Mutating a nanobody against a peroxide stress regulator

The target is the peroxide stress response regulator of Bacillota, a Fur family transcriptional regulator.

Target sequence: MTKTRYSKQRELIYENLKARCDHPTAEIIYTELKKDNPSLSLGTVYRNLNFLADAKMIRKLDVGQTIVHFDADLSAHHHFICNECQQVYDIFYNDEIISNDAQRQTDHRIEKTDLVFSGTCKNCLKN

Starting nanobody, numbered sequentially: DVQLVESGGGLVQPGGSLRLSCAASGRTFSNLIMGWFRQAPGKEREFVVAIFPLGVTLDAVSLEGRFTISRDNAKNTVYLQINSLRPEDTAVYYCASIKMTGSSDSDFDFEVNYWGQGTLVTVSS

All structures and binding outcomes here are computed predictions, not measurements.

What do P53→L and L54→W do in the nanobody's CDR2 loop?

Prediction: Binding is expected to be far weaker. Originally, P53 rests against target I67, while L54 touches target E27 and I28 and hydrogen-bonds to E27 through its backbone. The larger side chains may crowd this patch, but the mutant cannot be placed reliably.

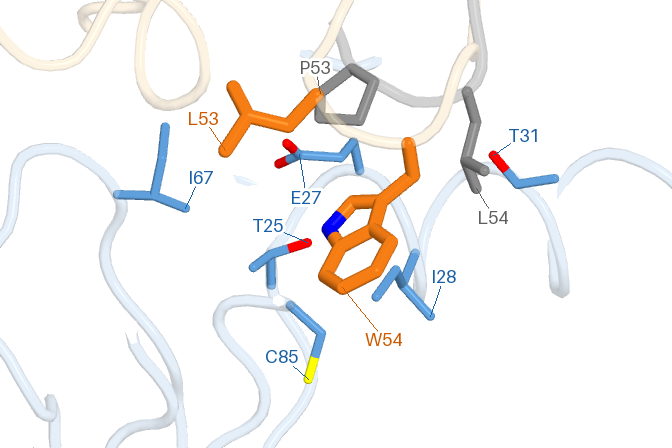
P53→L and L54→W near target E27, I28 and I67, with old side chains gray, new ones orange and target residues blue. Each close-up shows one of several predicted models, with close polar atoms joined by dashes; the text follows the consensus of the predictions, so the two can differ.

What about L54→S with L58→F?

Prediction: The calculation disfavors the pair. Serine offers less surface than leucine to target E27 and I28, and phenylalanine adds bulk where L58 meets target L42. With no dependable pose, either could be responsible.

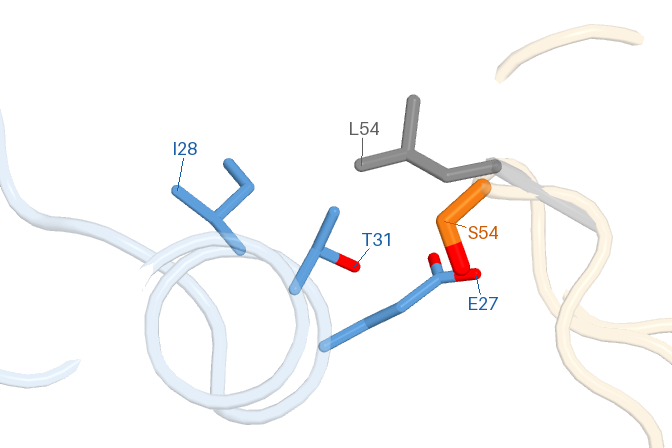
L54→S overlaid on the earlier pose, beside target E27, I28 and T31.

How do N31→F, I33→Y, P53→H and G55→N fare together?

Prediction: Computed affinity is about the same, so the starting design remains the running best. H53 hydrogen-bonds to target T25 and E27, Y33 reaches target T66 as well as I67, and N55 keeps the backbone bond to E27. F31 finds no steady partner, and binder F52 loses target Y46, perhaps offsetting the gains.

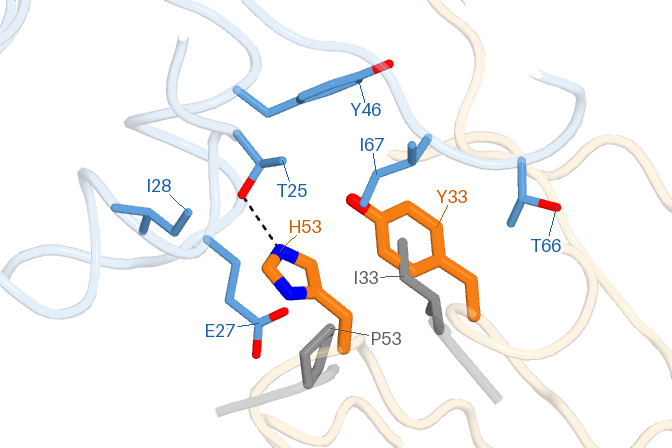
P53→H and I33→Y among target T25, E27, T66 and I67.

What happens with P53→S and, in CDR3, S103→I?

Prediction: Modelled affinity is lower, and the binding pose is uncertain. S103 only grazes target G43, R47 and N50, whereas P53 sits against target I67. Losing proline's rigid ring may loosen CDR2, though that mutation is not tested alone.

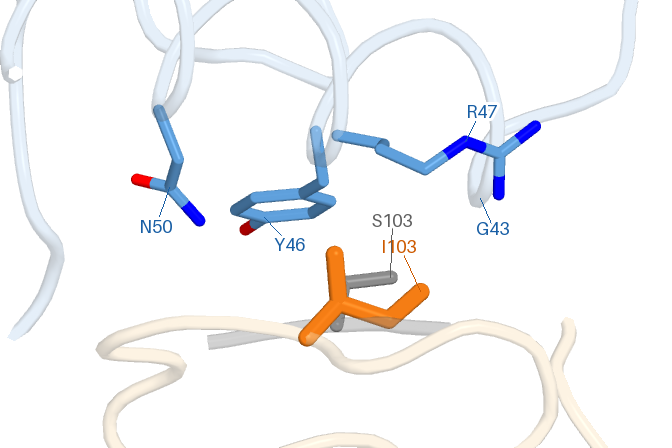
S103→I beside target G43, Y46, R47 and N50.

How does the nanobody respond to L54→N and S103→D?

Prediction: These mutations are expected to weaken binding. Asparagine makes the contact with target I28 polar, which may cost hydrophobic packing. Aspartate could in principle attract target R47, but no trustworthy pose emerges to show it.

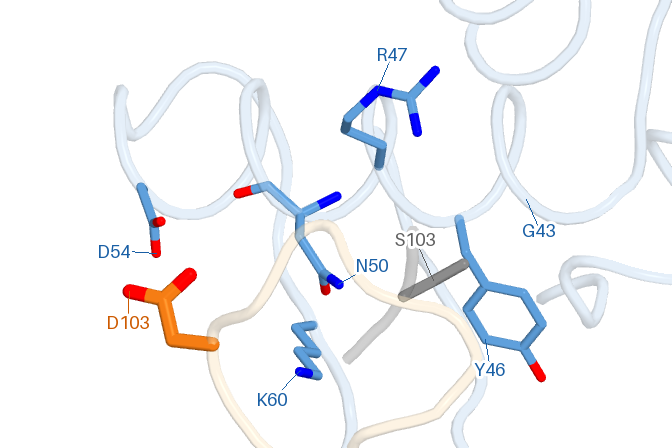
S103→D superimposed on the earlier pose, near target Y46, R47 and N50.

What follows from R27→H and F52→I?

Prediction: The calculation strongly disfavors this mutant and leaves its placement unresolved. In the running best, R27 hydrogen-bonds to the backbone of target N83, and F52 lies against target E27, L42 and Y46. Histidine may be too short to reach N83, but its effect cannot be separated from isoleucine's.

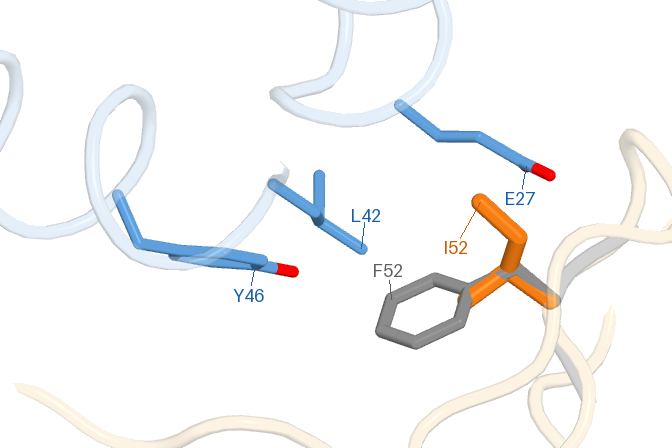
F52→I laid over the earlier pose, with target E27, L42 and Y46.

What if T28→K, F52→Y, L54→V and S104→G are combined?

Prediction: Expected affinity falls. T28 and S104 only brush target E84 and R47, respectively, so the more closely packed positions 52 and 54 seem likelier causes. Valine might fall short of target I28, though there is no reliable structure to check.

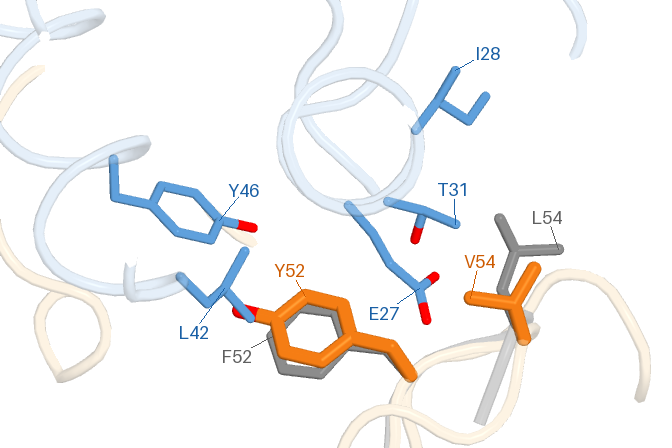
F52→Y and L54→V on the earlier pose, near target E27, I28, L42 and Y46.

Do G55→V and N113→G make a difference?

Prediction: Weaker binding is expected, with no settled pose. G55 bonds to target E27 through its backbone, while N113 hardly meets target T66. Valine, branched next to the backbone, may resist a loop shape that glycine and asparagine allow.

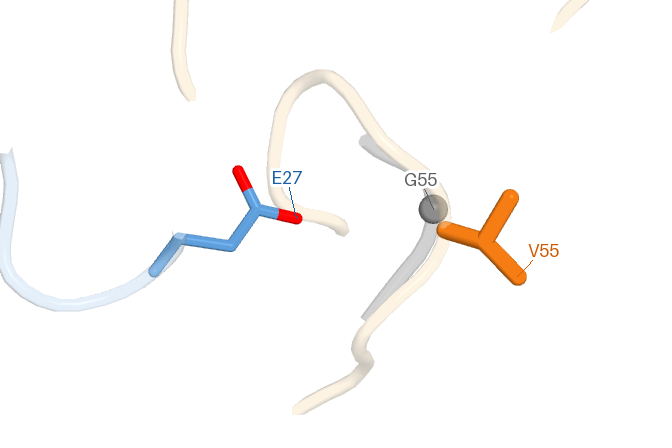
G55→V overlaid on the earlier pose beside target E27.

What comes of L32→M and T101→I?

Prediction: The pair is favored by the calculation and becomes the running best. The backbone hydrogen bond at position 101 switches from target K60 to N50, and binder R27 gains packing against target E84. M32 touches target T66 less than leucine did, so the benefit may come from a shift in how the loops sit.

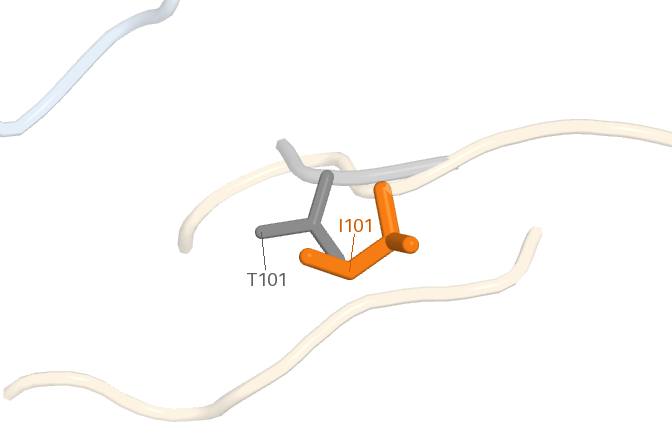
T101→I, with no target residue close enough to draw.

On this new background, what do F52→E and S103→F do?

Prediction: Modelled affinity is essentially unchanged, and neither mutation is kept. E52 retains phenylalanine's neighbors and hydrogen-bonds to target Y46, which F103 also reaches. However, E52 brings negative charge close to target E27, and binder L54 loses target I28, so gains and costs may cancel.

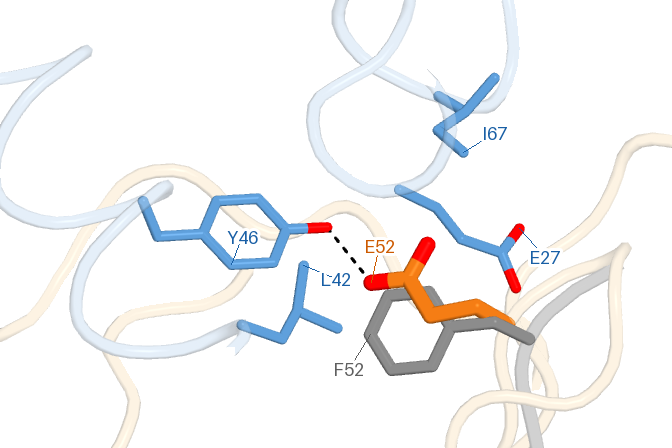
F52→E among target E27, L42, Y46 and I67.

How about P53→I, V56→M, I98→A and G102→D?

Prediction: Computed affinity is much lower, and no convincing complex forms. P53 had packed against target I67, and V56 against target E27 and Y30, with a backbone bond to E27. The other two made only glancing contact, which suggests, without proving, a disturbed CDR2.

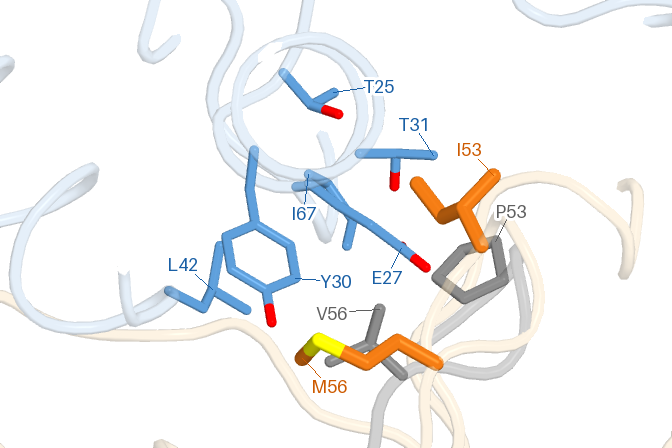
V56→M and P53→I near target E27, Y30, L42 and I67.

Where do N31→T, G55→I, S103→A and F108→H lead?

Prediction: They are expected to weaken binding greatly. Beforehand, N31 bonds to the backbone of target C85 and touches Q86, G55 bonds to target E27, and S103 and F108 meet target G43. The mutant's pose is unclear, but all three loops are altered, and branching at 55 may again be costly.

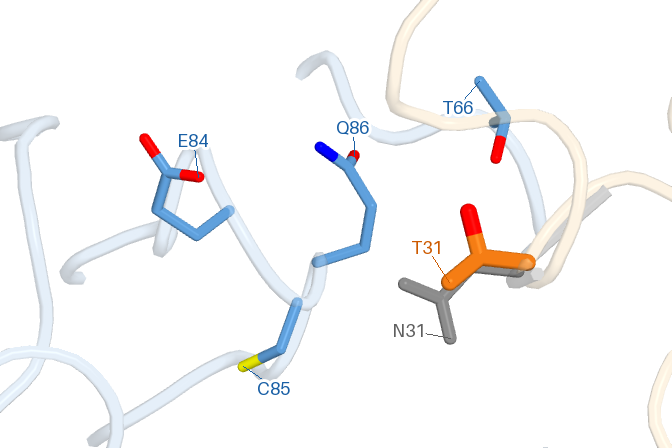
N31→T beside target T66, E84, C85 and Q86.

What is the effect of T28→V with P53→A?

Prediction: The calculation disfavors it. V28 gains packing along target E84, C85 and Q86, while binder N31 loses Q86. A53 trades proline's contact with target I67 for a backbone bond to target E27. The new contacts apparently fail to repay those losses.

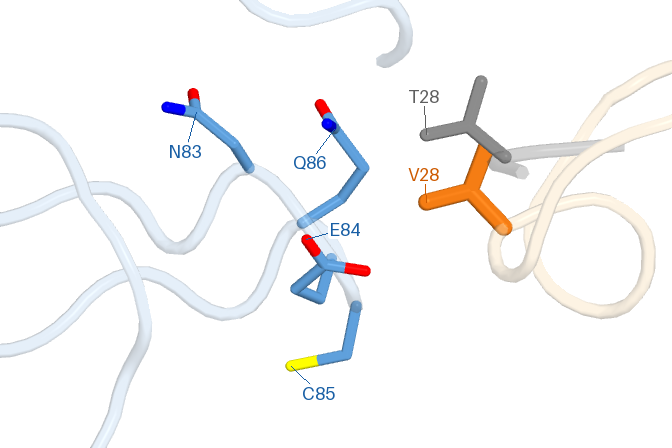
T28→V alongside target N83, E84, C85 and Q86.

What does S103→I do when paired with F110→Y?

Prediction: Binding is expected to strengthen, and both mutations join the running best. Serine touched target G43, whereas isoleucine also covers L42 and Y46, a suitable surface for a hydrophobic side chain. Position 110 has no steady target contact before or after, although an indirect contribution remains possible.

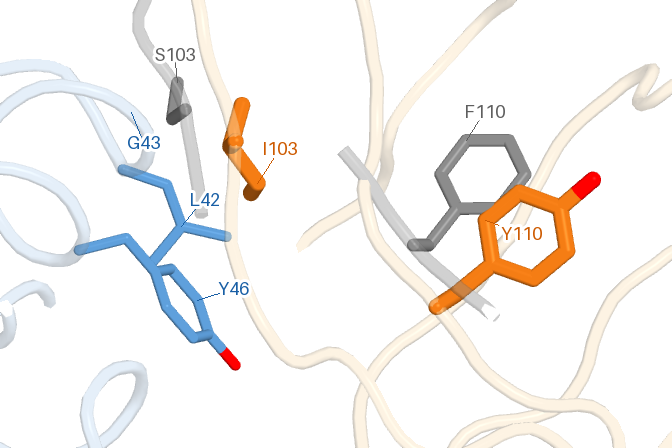
S103→I and F110→Y with target L42, G43 and Y46.

How do F52→G, L54→Y, M100→H and I103→S play out?

Prediction: Computed affinity is higher, making this mutant the running best. Like methionine, H100 touches target Y46, but it adds target K60 and V68 and a hydrogen bond to N50. The restored S103 also bonds to N50, and binder K99 pairs backbones with V68. Y54 preserves leucine's contacts with target E27 and I28, while G52 gives up nearly all of phenylalanine's. A better seated CDR3 may outweigh that loss, but no single mutation can take the credit.

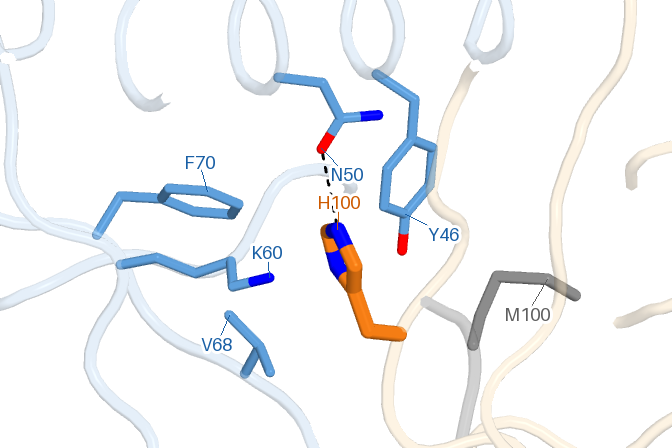
M100→H among target Y46, N50, K60, V68 and F70.

What changes with I101→L and D105→P?

Prediction: The pair is disfavored by the calculation. L101 keeps isoleucine's contacts with target Y46 and N50, and D105 had only skimmed target R47. Further along, binder S106 loses its backbone bond to R47, and F108 leaves target G43 and R47, suggesting that proline reshapes the loop.

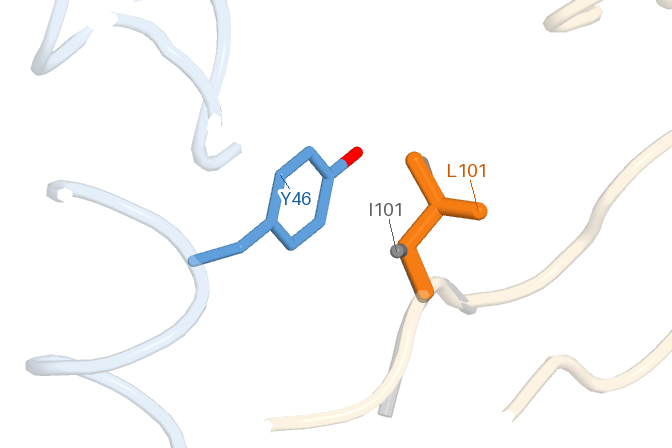
I101→L next to target Y46.

What results from R27→I, P53→R, Y54→G and S106→K?

Prediction: Expected affinity drops sharply, with no credible pose. Isoleucine cannot reproduce R27's salt bridge to target E84, and glycine has no side chain to cover target E27 and I28. Arginine puts charge beside hydrophobic target I67, and lysine replaces a residue whose backbone bonds to positively charged target R47. Any of these could contribute.

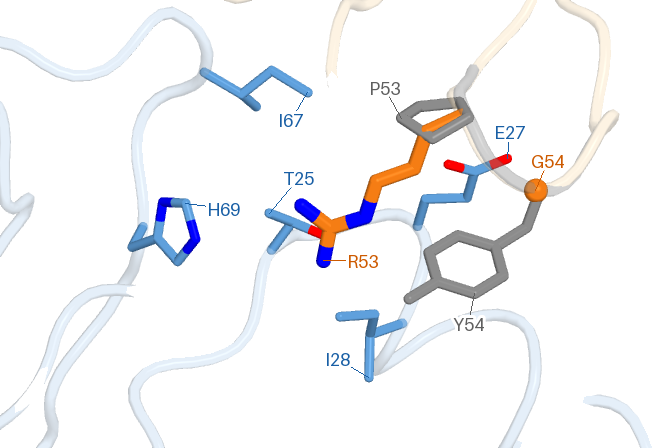
P53→R and Y54→G on the earlier pose, near target T25, E27, I28 and I67.

The best design overall carries L32→M, F52→G, L54→Y, M100→H, T101→I and F110→Y, with position 103 back to serine. Its predicted affinity is far higher than the starting nanobody's, and its interface is modelled with confidence.

Final sequence: DVQLVESGGGLVQPGGSLRLSCAASGRTFSNMIMGWFRQAPGKEREFVVAIGPYGVTLDAVSLEGRFTISRDNAKNTVYLQINSLRPEDTAVYYCASIKHIGSSDSDFDYEVNYWGQGTLVTVSS

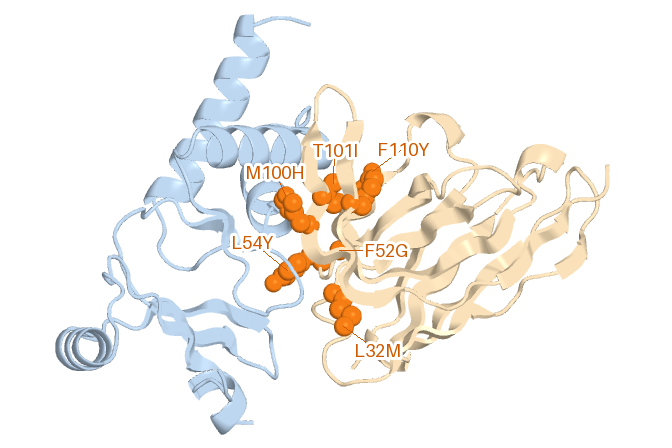
The final complex, with the target pale blue, the binder pale orange and side chains that differ from the start as orange spheres.

Against this target, the predictions favor a CDR2 whose backbone at 54 to 56 hydrogen-bonds to target E27. Around those bonds, they favor proline at 53 against target I67, tyrosine or leucine at 54 against I28, glycine at 55, and valine at 56 against target Y30 and L42. An aromatic ring at 52 is dispensable. In CDR1, arginine at 27 pairs with target E84, and asparagine at 31 bonds to the backbone of target C85.

In CDR3, they favor lysine at 99 opposite target D62, with histidine at 100 and isoleucine at 101 covering target Y46 and joining binder S103 in bonding to target N50. Binder S106 and F108 hold the loop against target R47. The changes to avoid appear to be valine or isoleucine at 55, small residues or tryptophan at 54, proline at 105, and replacements for R27 or, histidine aside, P53. Each was tested alongside other mutations, so these preferences remain inferences.